# Substitutions in a minibinder against a Pseudomonas DUF6957 protein

This site on the DUF6957 domain-containing protein from Pseudomonas poses a problem of mixed chemistry. Leucines and alanines lie among histidines, hydroxyl groups and loop backbone, so a binder has to cover nonpolar surface while accommodating groups that would otherwise hydrogen-bond to water.

Target sequence: MELLRIAEMTSLTGEPTAGATTSSAQAIEEKLSRTTKPHCIVLAWVVVDVQGADHLVPTGSHLLPIVMYSHHVVSHSSGQLAQGETVLTGFATYYDPRGIFETADAIYILLHHGFRKTAHIDTVRAAR

Starting minibinder, 78 residues: SDEELEEMAMLAYLRFLKRLVKAIAKEKAKEGVKHFVTDLGALYGSVDIDVNPDMSDEEIDRVVDAKLEEVKRRVRAQ

Folding the sequences together gives this model.
């Protein structure tokens, strides 16, 4: 049963959610290539609203209680993640529903379609 | 293209589903379950798997791989 709960957090289910188109992702990447912060294009992604994380998302930290999981990294600007790898992010500092998901470490371009869902922090920790 | 992106996403997710269903099947076989159904979502549907405790991990892997290849063919035909 616990395996199924972890799989539910990472599964491509929930509310269908649009991300960046091919052309908008290219435009975003071009702008980000002029900066030093790493960026990463991902497919097969889910944005997860995290319940029970109040103690981990302190007031004034600029963190949002959302994370992102992807089954397929398309590219990473510095090569930190290889094509085809999976990724589960930390908490976002910024999320734009047009397909930009930013954490302290990187900016993720959410390519094509994905899903939005909710999971409890205990489930998210177990998926790490 | 959108079709290419859908294909890439499907293949990535199918890799995950194969690993997941293999883990479940091995657990079920150890429990003495001979048949189980698991739901892979609206697009991929439910799959039914036959196992038994005498099967090796490799035999279970082959059964699951074959079943999920059938699922892939069904999804591509849509």

All structures and outcomes here reflect a prediction model's view of the interface, not laboratory measurements.

The starting binder uses its first helix. Its D2, L5, E6, M8 and A9 lie across target L43, A44, L111 and H112. Binder A12 and Y13 meet the region of target S11, L12, H71 and H72, while binder F16 and L20 reach the target helix around A7. Each step modifies the template, meaning the best design so far, and is compared with it.

## Step 1: A9->N

For A9->N, the call is no real difference in predicted binding. Binder A9 rests against target A44. Asparagine instead hydrogen-bonds to the backbone of target A44 and H113, but the binder shifts, and its D2, L5 and A12 each lose a contact. Gains and losses plausibly cancel, and the template stays.

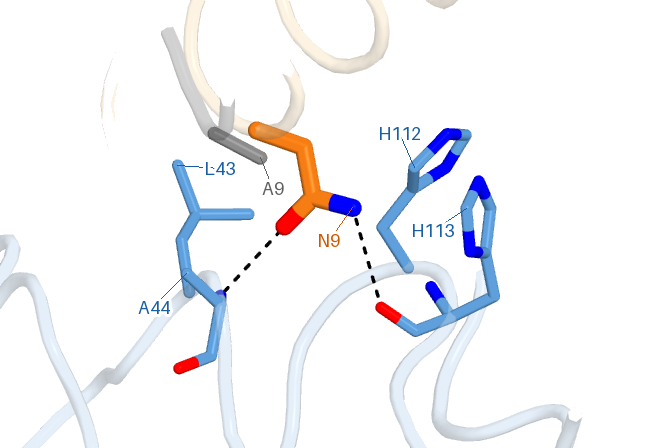
A9->N, with the old side chain gray, the new one orange, and target L43, A44, H112 and H113 blue. The close-ups each come from a single predicted structure, whose polar contacts are dashed; the text counts only contacts that most of the models share.

## Step 2: L5->F/A12->T

L5->F/A12->T is predicted to bind more loosely than the template. Binder F5 keeps leucine's partners, while T12 trades target H72 for A44. Binder D2 gains hydrogen bonds, but those from E6 to target H112 and from Y13 to target L12 disappear. Either larger side chain might disturb the helix's seating, and both are dropped.

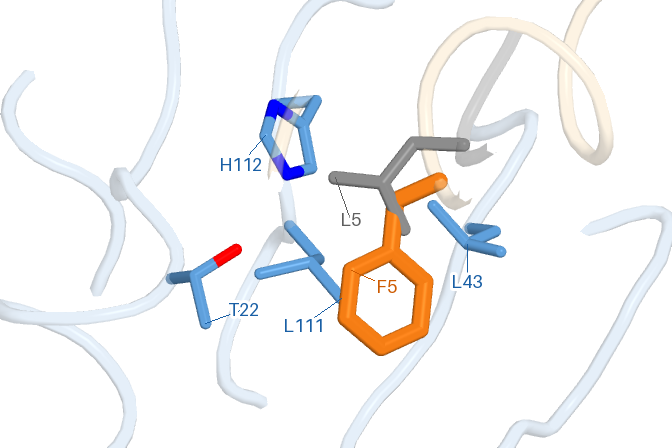
L5->F beside target T22, L43, L111 and H112.

## Step 3: A9->V

Swapping in A9->V is expected to make a stronger binder. Valine keeps the contact with target A44 and also reaches target L43. Its extra methyl groups probably fill nonpolar space without displacing the helix. V9 joins the template.

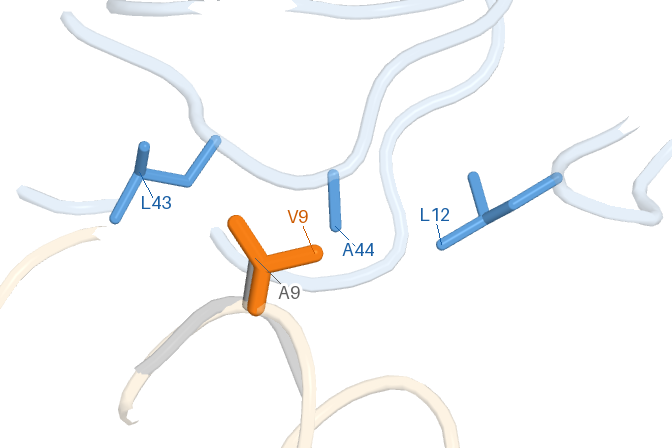
A9->V beside target L12, L43 and A44.

## Step 4: A12->E

Next to the template, the A12->E variant is predicted to bind far worse. Alanine sits against target H71 and H72. Glutamate hydrogen-bonds to H72 but leaves H71, and binder D2, E6 and Y13 also lose packing. A long, charged side chain seems to fit poorly this close to the target, so A12 stays.

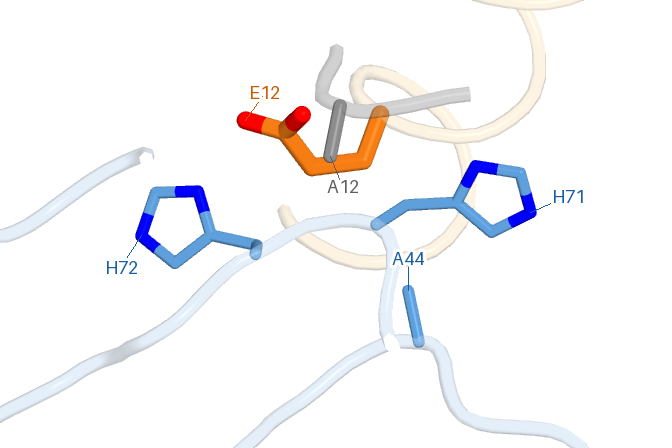
A12->E beside target A44, H71 and H72.

## Step 5: F16->D

In the F16->D variant, modelled binding is weaker than in the template. The ring lies on target A7 and H71, whereas aspartate leaves A7 and hydrogen-bonds to target Y69 and H71. Binder I24 and E27 gain contact with target L3, but binder L5 loses target L43 and L111, and binder A12 loses target H71. On this template the lost packing may outweigh the new bonds, and the substitution is not kept.

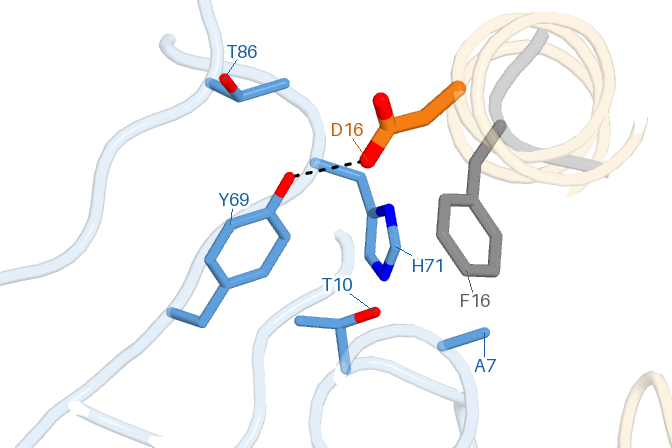
F16->D among target A7, T10, Y69, H71 and T86.

## Step 6: Y13->Q

With Y13->Q, predicted binding comes out about equal to the template's. Tyrosine touches target S11, L12 and H71 and hydrogen-bonds to the L12 backbone. Glutamine retains only the packing against L12. A new hydrogen bond from binder R15 to the target H71 backbone may compensate, along with contact between binder F16 and target I6. The template keeps Y13.

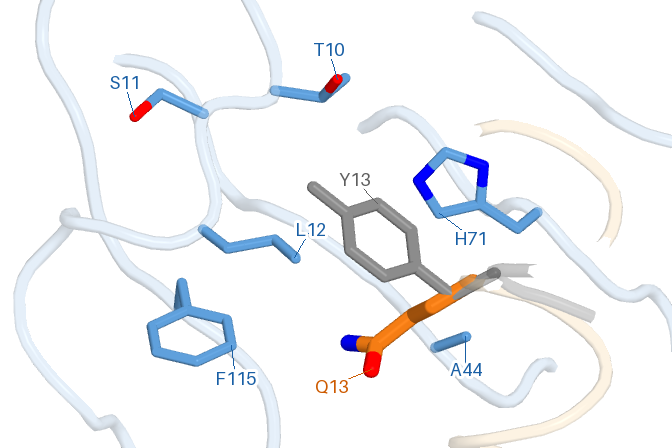
Y13->Q near target S11, L12 and H71.

## Step 7: E6->H

For E6->H, the prediction is essentially unchanged binding. Glutamate lies against target H112 and hydrogen-bonds to it, while histidine only grazes it. Binder I24 picks up target L4. The hydrogen bond appears dispensable, though E6 remains in the template.

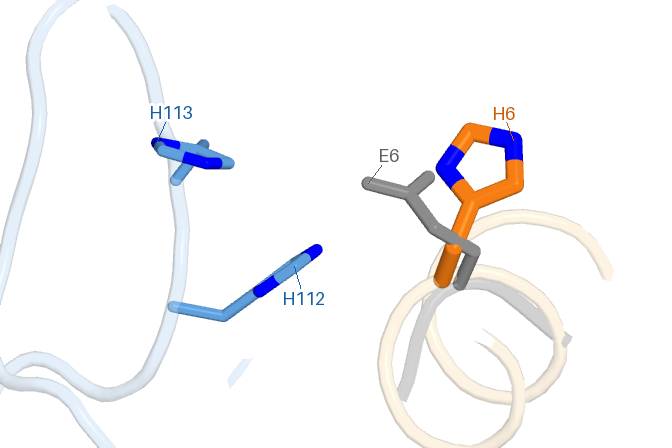
E6->H beside target H112 and H113.

## Step 8: L5->Q

L5->Q gives a binder predicted to be far looser than the template. Leucine nestles among target L43, L111 and H112; with glutamine, the binder cannot be placed reliably. A polar amide presumably suits this largely nonpolar patch badly. L5 is retained.

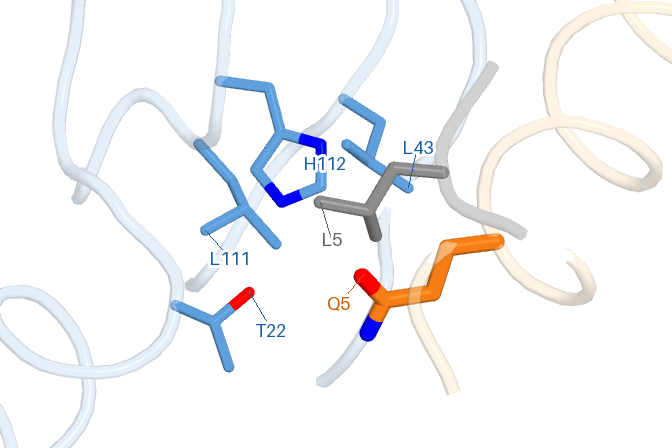
L5->Q with target T22, L43, L111 and H112.

## Step 9: L20->I/T38->V

Swapping in L20->I/T38->V is predicted to strengthen binding. Binder I20 keeps target A7 but gives up target L3, and binder F16 gains target T10. Position 38, on the binder's first strand, has no lasting target contact before or after. A closer helix fit or valine's preference for strands could contribute, but their effects cannot be separated. Both substitutions enter the template.

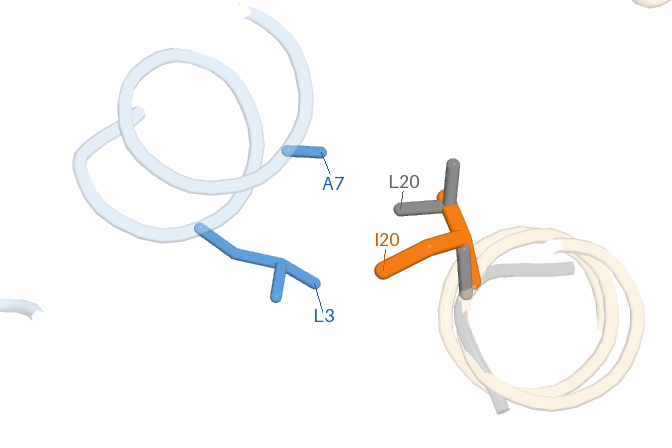
L20->I beside target L3 and A7.

## Step 10: L5->F

Compared with the template, L5->F is predicted to bind far worse. Leucine's fit against target L43, L111 and H112 gives way to an uncertain binding arrangement. Since glutamine also fares badly, the patch seems to need leucine's size and shape as well as its hydrophobicity. The template is unchanged.

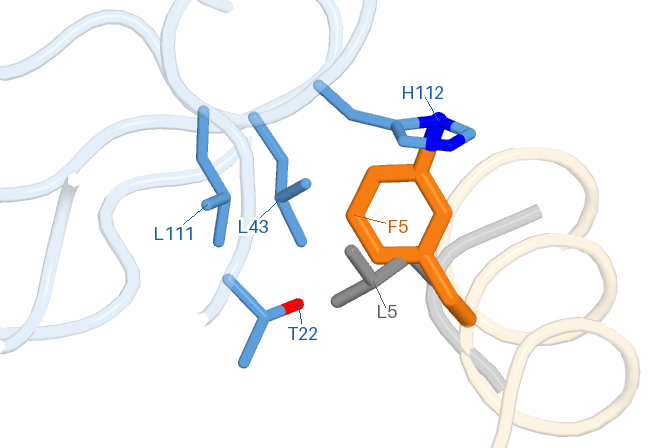
L5->F with target T22, L43, L111 and H112.

## Step 11: I20->Y

In the I20->Y variant, the computed association is weaker than in the template. Tyrosine keeps target A7 and adds target L4. Other contacts appear too, but binder Y13 loses target S11 and binder F16 loses target T10. The bulky ring may pull its neighbours out of position, so I20 stays.

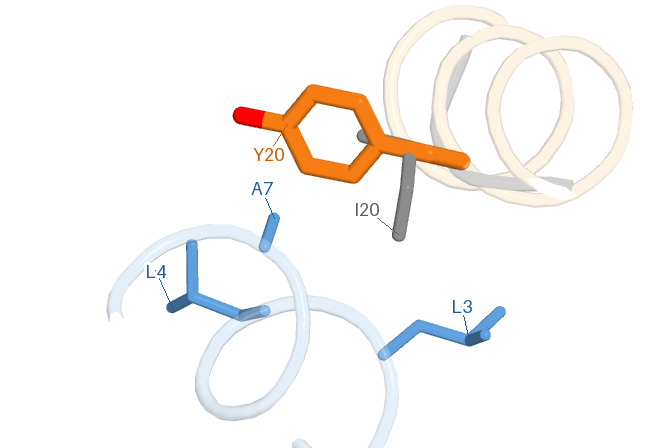
I20->Y beside target L3, L4 and A7.

## Step 12: Y13->V/A23->E

With Y13->V/A23->E, predicted binding comes out far weaker than for the template, and no dependable placement emerges. Valine lacks the reach and hydroxyl that tyrosine offers the target loop around L12, while glutamate puts a charge where binder A23 just brushes target L3. Either could be responsible, and neither is kept.

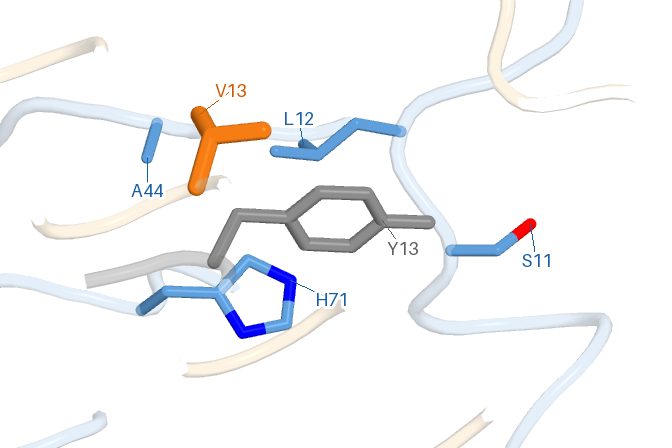
Y13->V with target S11, L12, A44 and H71.

## Step 13: Y13->F

For Y13->F, the call is far worse predicted binding. Removing the hydroxyl removes the hydrogen bond to the target L12 backbone. The binder shifts: the ring moves onto target A44, V46 and F115, and binder A12 leaves target H71 and H72. Glutamine is tolerated without that bond, so the trouble may be a wholly nonpolar ring settling in a different patch. Y13 stays.

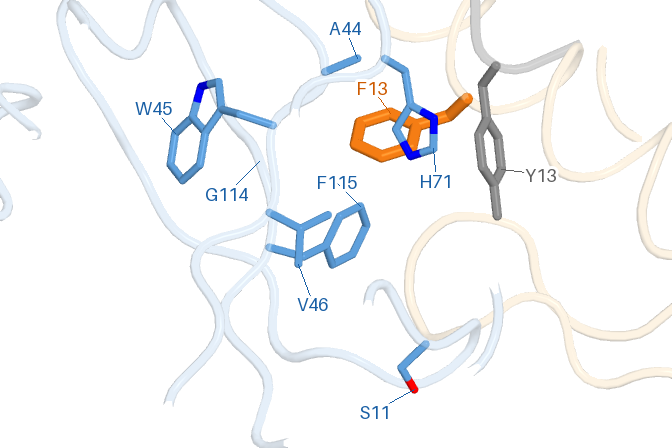
Y13->F among target S11, A44, V46, H71 and F115.

## Step 14: R15->V

R15->V is expected to leave the binder far looser than the template. Arginine, on the first helix, hydrogen-bonds to target H72, whereas valine makes no consistent contact. The lost bond and valine's lower helix propensity may both matter. The template keeps R15.

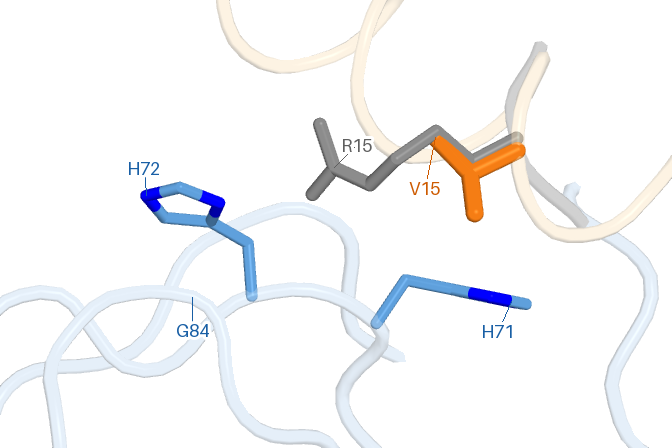
R15->V near target H71, H72 and G84.

## Step 15: F16->D

Swapping F16->D into the current template gives a stronger predicted binder. Aspartate surrenders the ring's contacts with target A7, T10 and S11 and again hydrogen-bonds to target Y69 and H71. Binder I24 gains target L3.

Binder L5 still loses target L111, but unlike in step 5 it holds on to target L43. The templates differ only by L20->I/T38->V, which may let the polar bonds form at less cost to packing elsewhere. D16 is carried forward.

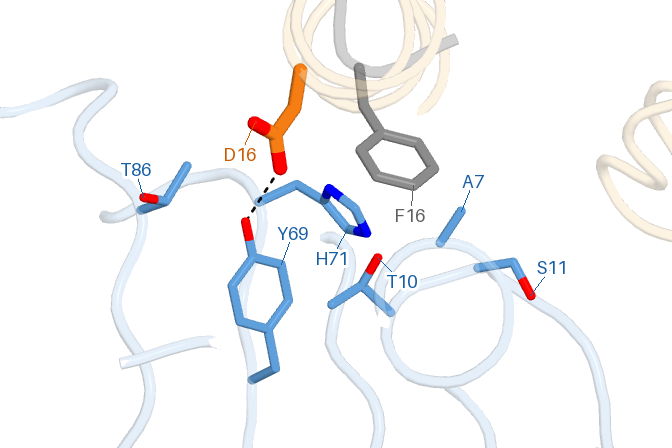
F16->D among target A7, T10, S11, Y69, H71 and T86.

## Step 16: Y13->R/D16->F

Next to the template, Y13->R/D16->F is predicted to bind far worse. Binder R13 preserves the hydrogen bond to target L12 but not tyrosine's contacts with target S11 and H71. Binder F16 recovers its packing at the expense of the bonds to target Y69 and H71, and binder V9, A12 and I24 each lose a contact. The damage cannot be assigned to one substitution, and both are discarded.

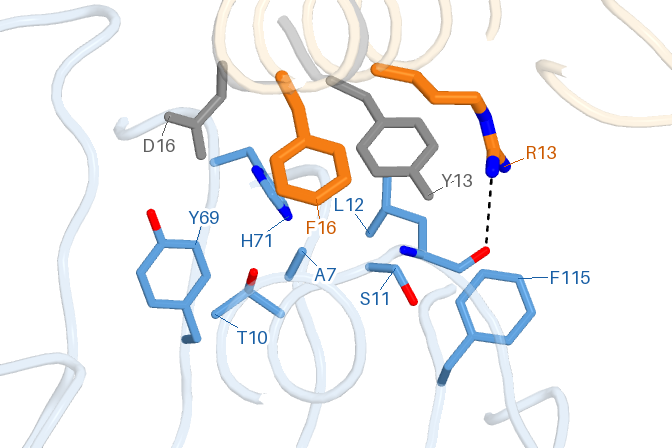
Y13->R/D16->F among target A7, T10, S11, L12, Y69 and H71.

## Step 17: L68->F

In the L68->F variant, modelled binding is stronger than in the template. Position 68 lies on the binder's second helix, and neither side chain holds a contact with the target. Elsewhere, binder L17 gains target A7 and binder E6 loses its hydrogen bond to target H112. These changes do not clearly explain the gain, which might arise from packing within the binder. F68 is kept.

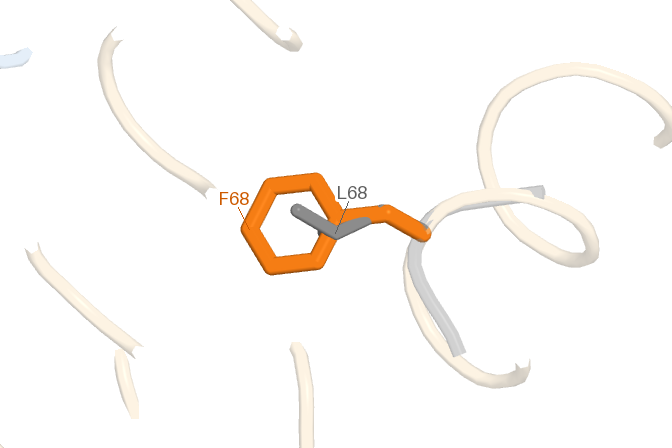
L68->F, with no target residue close enough to be drawn.

## The resulting design

The best design carries A9->V/F16->D/L20->I/T38->V/L68->F. It is predicted to bind far better than the start, with a confidently modelled interface.

Final sequence: SDEELEEMVMLAYLRDLKRIVKAIAKEKAKEGVKHFVVDLGALYGSVDIDVNPDMSDEEIDRVVDAKFEEVKRRVRAQ

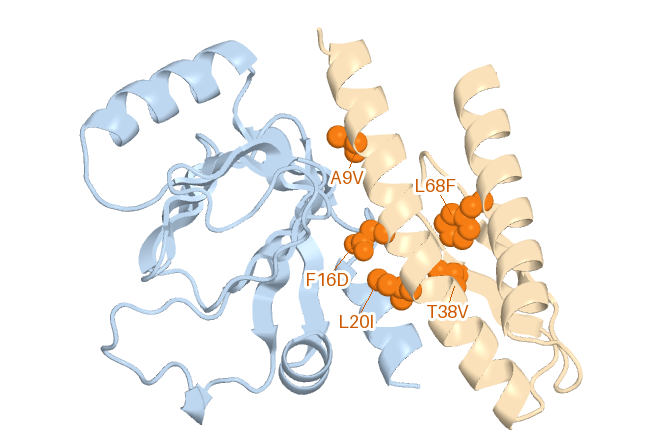
The final complex, with the target pale blue, the binder pale orange and side chains that differ from the start as orange spheres.

## What the target wants

The predictions favor a helix with aliphatic packing at both ends of the interface and polar contacts in the middle. At one end, binder L5, M8 and V9 cover the patch around target L43. At the other, binder L17, I20 and I24 cover target L3, L4 and A7.

Between them, the favored binder residues are a small A12 against target H72, Y13 bonded to the target L12 backbone, and a long, polar R15, although its bond to target H72 is absent from the final model. Binder D16 pairs with target Y69 and H71, but helps only on the template containing I20 and V38. Away from the interface, binder F68 is favored for reasons that remain unclear.

The predictions tolerate histidine at binder position 6 and glutamine at 13. They argue against glutamine or phenylalanine at 5, glutamate at 12, phenylalanine at 13, valine at 15 and tyrosine at 20. A new hydrogen bond appears worthwhile only when the rest of the helix stays well seated.